A binder for the FeoA domain protein from Nostocales faced a chemically mixed site, where aromatic and aliphatic side chains lay among acidic and basic ones. The problem was to cover the nonpolar surface without leaving charges buried and unpaired. All structures and changes in binding described here were computed, not measured.

Target sequence: MFTPFTIKGCSLELLKHGEQGIVAFCKIPDEKCRQELIAMGISVGTSITVKEKFPTFQIEVNNISFSIDKEIARVIYVRILDI

Starting minibinder, 74 residues: SEEARRAAEKAGEFAEGFRVIFSLGAPEEEIRGLADRMIEFVEDQFSGEYREILIEFIRREAERYRELARRRAQ

Predicted structure:
Amino acid sequence: MFTPFTIKGCSLELLKHGEQGIVAFCKIPDEKCRQELIAMGISVGTSITVKEKFPTFQIEVNNISFSIDKEIARVIYVRILDI
Amino acid sequence: SEEARRAAEKAGEFAEGFRVIFSLGAPEEEIRGLADRMIEFVEDQFSGEYREILIEFIRREAERYRELARRRAQ
Repeated sequence: MFTPFTIKGCSLELLKHGEQGIVAFCKIPDEKCRQELIAMGISVGTSITVKEKFPTFQIEVNNISFSIDKEIARVIYVRILDI
Repeated sequence: SEEARRAAEKAGEFAEGFRVIFSLGAPEEEIRGLADRMIEFVEDQFSGEYREILIEFIRREAERYRELARRRAQ
């Protein structure tokens, strides 16, 4: 079966400005990280848009903007939405 | 040196990234796509010898995981 497509799975840190992804997996290292993700409403299936990467990593989740550490951006793995 | 430490930390993060995607069942094309994004990140964030060292590391890790993914699909 032939299916021309680009599979784009990566951590949130590797998304570009303006890109959107659907959370596929979170590699949660500790309870603090887990609570931060919960507070932002981030879980498998959540849509995340990268708003800015400099001077801080800024994302939008459910129309709410968050500034996150690179360490958090590294543990969230997404499937990139091709539009 | 600070740049060397940064590069070593990032290499570990890249290795983990390939491991995670592979463990989720990523096919060869997704592993290559991940490597391409990692290389773009390195081209943007590193310079000089550490840029080249990291790109070579990414290419080697990608090749290893692409081979593993190919075998898994057979």

The binder met the site with its first two helices. Each variant was made from, and compared with, the best design so far, called the incumbent.

The binder was modified through glutamate 13 to arginine and glutamate 16 to phenylalanine, and its predicted affinity fell. These helix 1 glutamates had formed salt bridges with target Arg74 and Lys27, respectively. The variant could not be placed reliably, perhaps because neither replacement could pair with a positive charge.

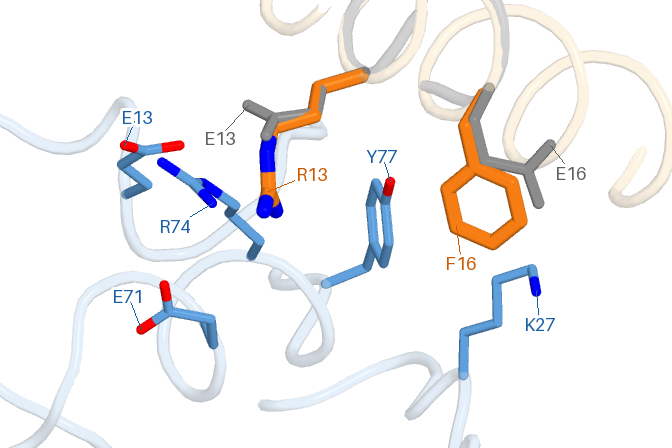
Glutamate 13 to arginine and glutamate 16 to phenylalanine, overlaid on the earlier pose, with old side chains gray, new ones orange and target residues, including Lys27 and Arg74, blue. These views use one predicted model apiece and draw its polar contacts as dashes; the discussion ignores those that don't recur across predictions.

Mutating glutamate 30 to isoleucine and glutamate 40 to glutamine left a weaker predicted binder. On helix 2, Glu30 had rested against target Ile7, and Glu40 had paired with target Lys16. No dependable complex emerged, and the two effects could not be separated.

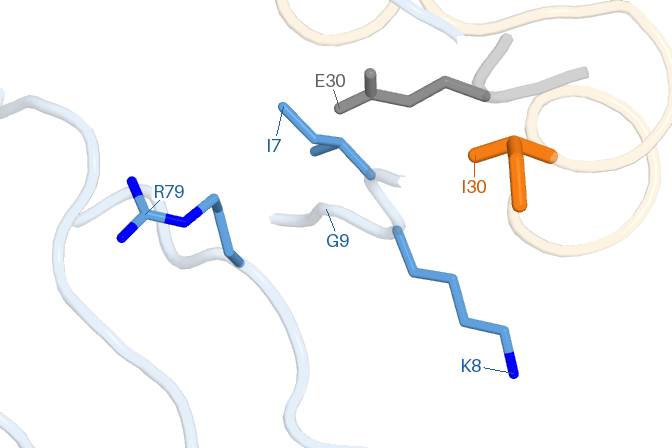
Glutamate 30 to isoleucine, near target Ile7, Lys8 and Arg79.

With phenylalanine 41 to lysine, modelled binding came out weaker than for the incumbent. The helix 2 ring had lain against target Glu13 and Leu14. The lysine's placement was uncertain, but a possible charge pair with that glutamate apparently could not replace nonpolar packing.

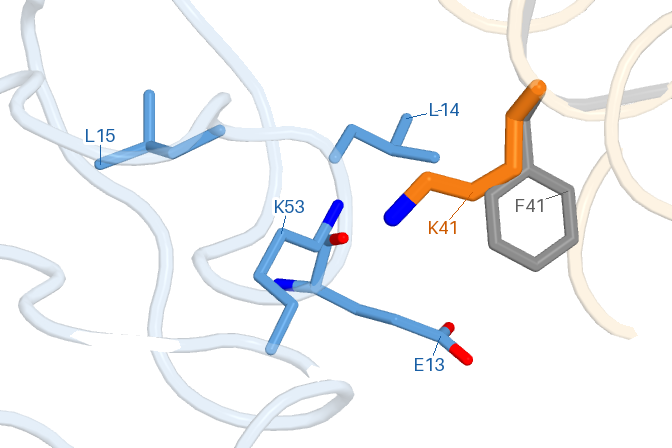
Phenylalanine 41 to lysine, overlaid on the earlier pose beside target Glu13 and Leu14.

The glutamate 16 to aspartate mutation was roughly affinity-neutral in the computed complex and was not kept. The shorter side chain gave up packing against target Lys27 but preserved the salt bridge, suggesting that charge mattered more than length.

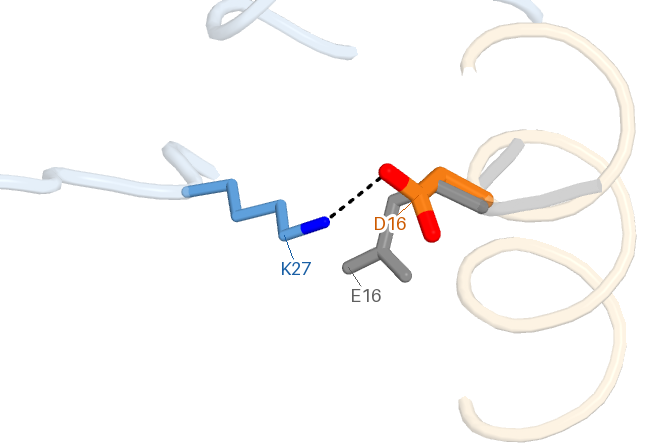
Glutamate 16 to aspartate, beside target Lys27.

Changing glutamate 13 to lysine and glutamate 29 to arginine rendered the design less potent in predicted binding. Binder Glu29 had only grazed target Ile7, whereas binder Glu13 had paired with target Arg74. Repulsion between the new lysine and that arginine was plausible, though no trustworthy structure showed it.

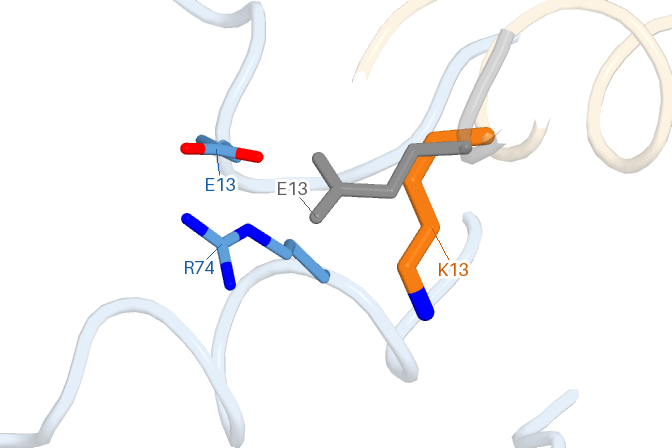
Glutamate 13 to lysine, near target Glu13 and Arg74.

The binder was altered by glutamate 30 to leucine, and its expected affinity dropped. The new contacts were unresolved. Although Glu30 had leaned on the nonpolar target Ile7, this loop seemed to prefer a polar partner.

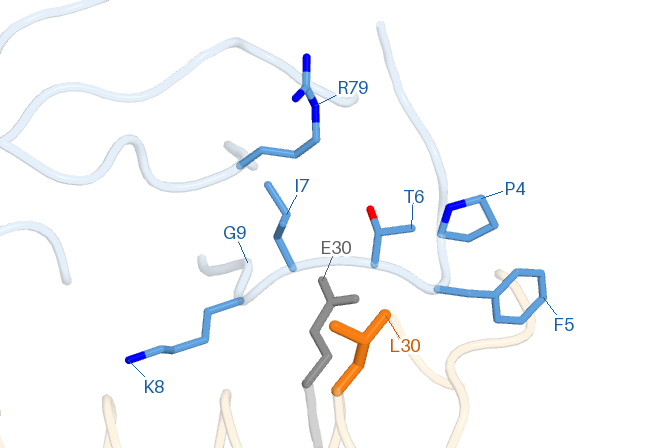
Glutamate 30 to leucine, beside target Thr6, Ile7 and Lys8.

Mutating glutamate 13 to glutamine and methionine 38 to glutamine left a stronger predicted binder, which became the incumbent. Gln13 still lay against target Arg74, trading the salt bridge for a hydrogen bond and probably relieving repulsion from target Glu13. Binder residue 38 only brushed target Leu14 before and after, while binder Arg37 lost its packing against target Cys10. Neither mutation was tested alone.

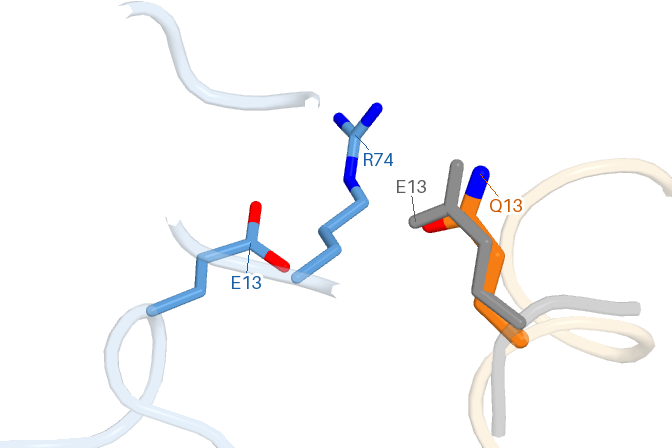
Glutamate 13 to glutamine, near target Glu13 and Arg74.

With isoleucine 21 to leucine and proline 27 to asparagine, computed binding came out stronger, and both mutations were carried forward. Leu21 on helix 1 covered target Gly9 as isoleucine had, and binder loop residue 27 made no lasting contact in either form. Binder Arg37 regained target Cys10, but the contacts did not clearly explain the gain.

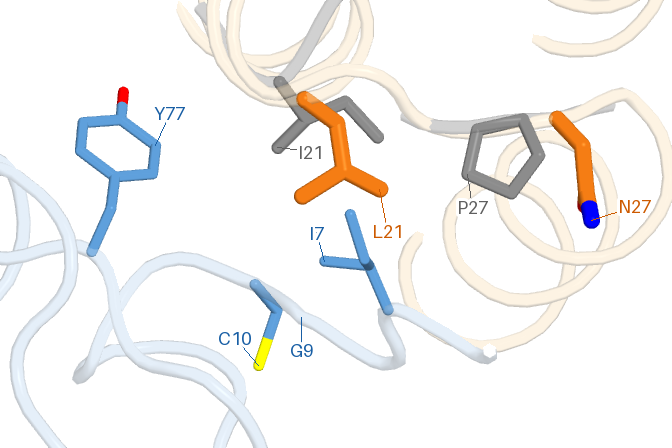
Isoleucine 21 to leucine and proline 27 to asparagine, with target Ile7, Gly9, Cys10 and Tyr77.

The combination of glutamine 13 to glutamate and phenylalanine 41 to isoleucine was predicted to be strongly affinity-reducing. It restored an acid near target Glu13 and removed the ring that had covered target Glu13 and Leu14. Either could have contributed, and the bound arrangement was uncertain.

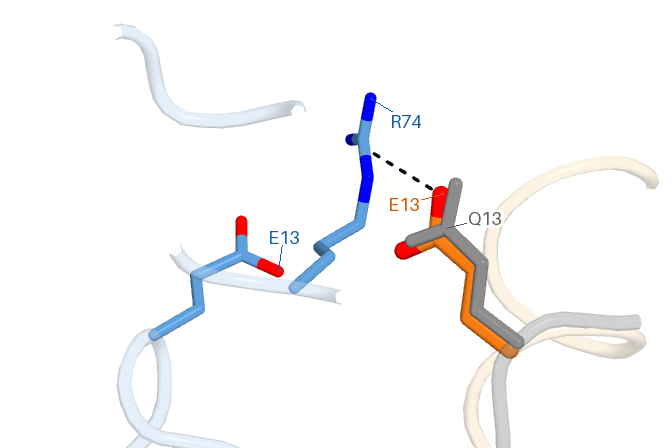
Glutamine 13 to glutamate, near target Glu13 and Arg74.

Changing arginine 37 to phenylalanine rendered the design far less potent in modelled binding. From helix 2, Arg37 had formed a salt bridge with target Glu19, hydrogen-bonded to the target's Leu14 backbone and packed against its Cys10 and Ile80. A phenyl ring could supply neither polar interaction, which may be why no convincing complex appeared.

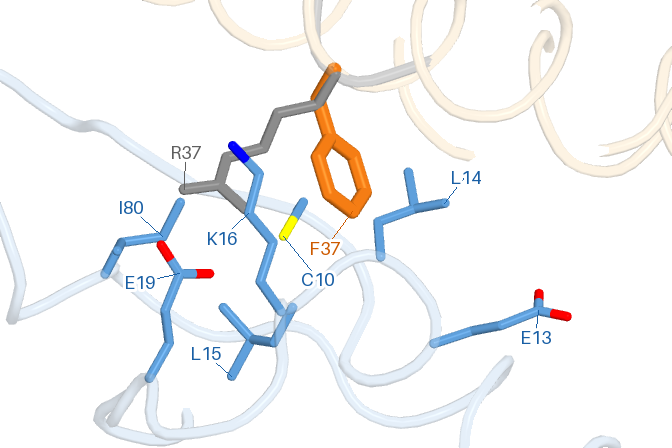
Arginine 37 to phenylalanine, overlaid on the earlier pose near target Leu14, Glu19 and Ile80.

The binder was modified through glutamate 16 to glutamine and arginine 37 to methionine, and its predicted affinity fell sharply. The variant had no reliable placement. Losing the charges that had paired with target Lys27 and Glu19 was a likely cause.

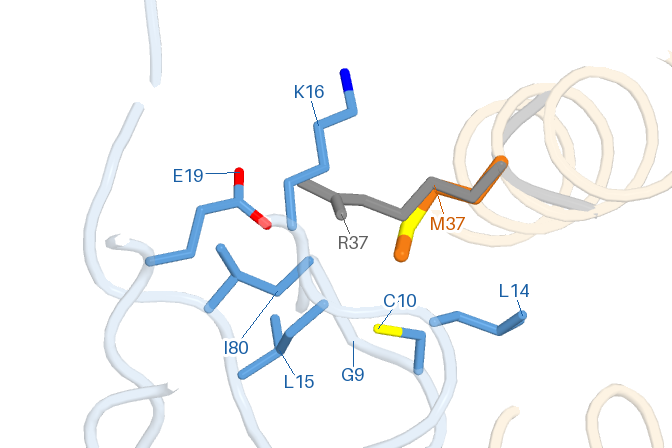
Arginine 37 to methionine, overlaid on the earlier pose near target Cys10, Leu14 and Glu19.

Mutating glycine 17 to serine left a binder expected to be weaker. Both residues only skimmed target Tyr77 from helix 1, so the contacts offered no explanation.

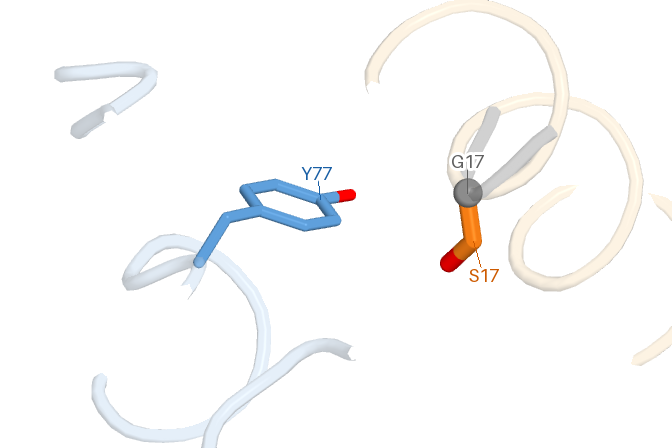
Glycine 17 to serine, beside target Tyr77.

With glutamate 16 to tyrosine and alanine 26 to leucine, predicted binding came out weaker than for the incumbent. Tyr16 packed against target Phe25, Lys27 and Tyr77, while binder loop residue 26 shifted its glancing contact from target Ile7 to Gly9. Binder Leu21 gained target Cys10 and Tyr77, and binder Val20 lost the latter. The added packing may not have repaid the lost salt bridge to Lys27.

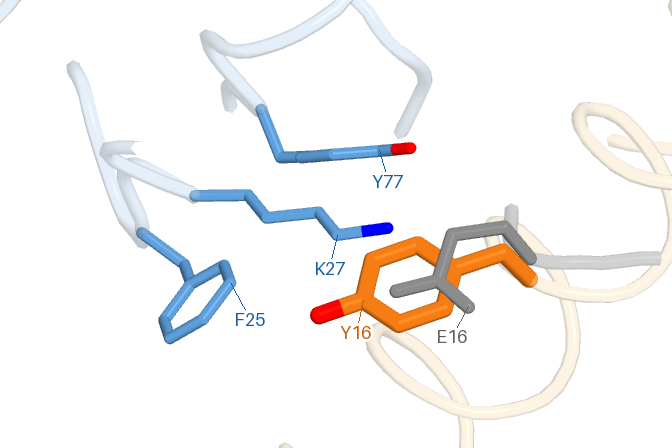
Glutamate 16 to tyrosine, with target Phe25, Lys27 and Tyr77.

The pairing of glutamate 30 to lysine with phenylalanine 41 to aspartate was computed to be strongly affinity-reducing. In the incumbent, Glu30 had both touched target Ile7 and hydrogen-bonded to its backbone. The new geometry was unresolved, but the mutations could have set like charges near target Lys8 and Glu13, besides removing the ring's packing.

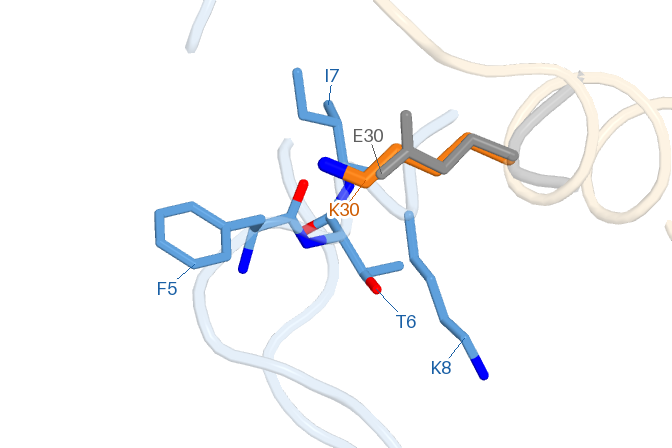
Glutamate 30 to lysine, overlaid on the earlier pose beside target Thr6, Ile7 and Lys8.

Changing glycine 33 to phenylalanine rendered the design far more potent in predicted binding, and it became the incumbent. Glycine had made no persistent contact, whereas the ring reached from helix 2 to target Lys8, Ile80 and Ile83. Binder Arg37 exchanged its packing against target Cys10 and Ile80 for target Lys16, despite their like charges. Newly buried nonpolar surface probably drove the gain.

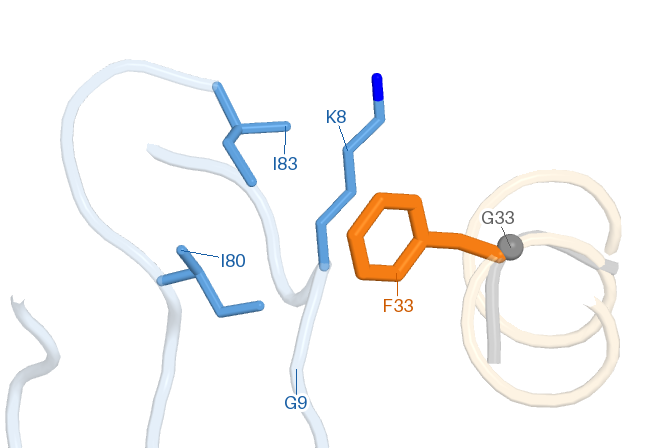
Glycine 33 to phenylalanine, with target Lys8, Ile80 and Ile83.

The binder was altered by arginine 37 to phenylalanine and phenylalanine 41 to isoleucine, and its modelled affinity dropped steeply. Arg37 had still held target Glu19 and the Leu14 backbone, and Phe41 had still covered target Glu13 and Leu14. No credible complex resulted, suggesting that binder Phe33 could not compensate for changing both.

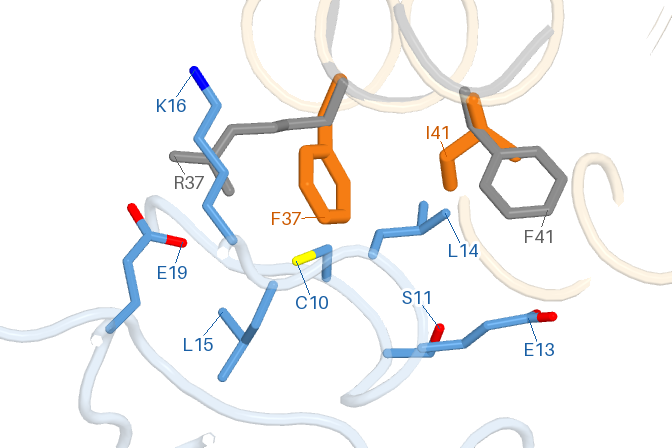
Arginine 37 to phenylalanine and phenylalanine 41 to isoleucine, overlaid on the earlier pose near target Glu13, Leu14 and Glu19.

The best design carried glutamate 13 to glutamine, isoleucine 21 to leucine, proline 27 to asparagine, glycine 33 to phenylalanine and methionine 38 to glutamine. Its interface was modelled with confidence, and its predicted binding was far better than at the start.

Final sequence: SEEARRAAEKAGQFAEGFRVLFSLGANEEEIRFLADRQIEFVEDQFSGEYREILIEFIRREAERYRELARRRAQ

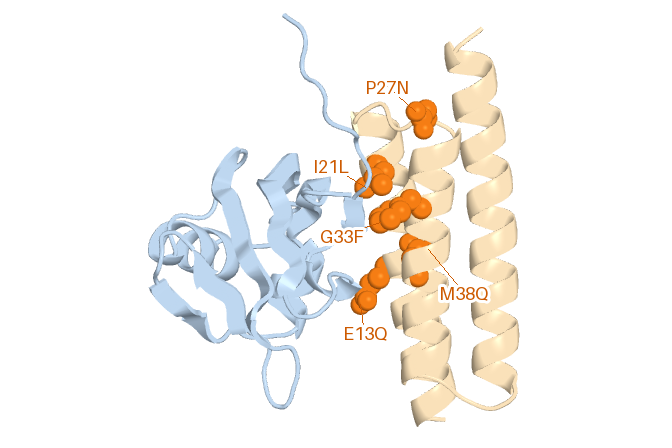
The final complex, with the target pale blue, the binder pale orange and the mutated side chains as orange spheres.

On binder helix 2, the predictions favored phenylalanine at 33 against target Lys8, Ile80 and Ile83, arginine at 37 for target Glu19 and the Leu14 backbone, and phenylalanine at 41 over target Glu13 and Leu14. They also favored glutamate at 30, which ended up hydrogen-bonded to target Thr6 and the Ile7 backbone. On helix 1, they favored an acid of either length at 16 for target Lys27 and, on evidence from paired mutations only, neutral glutamine at 13 and leucine at 21. Binder Lys10, Val20 and Leu34 also lined the interface but were never varied, and Glu40 was never varied alone. The predictions disfavored nonpolar replacements at 30 or 37, loss of the ring at 41, serine at 17, and variants that put a positive charge at 13 or removed the acid at 16.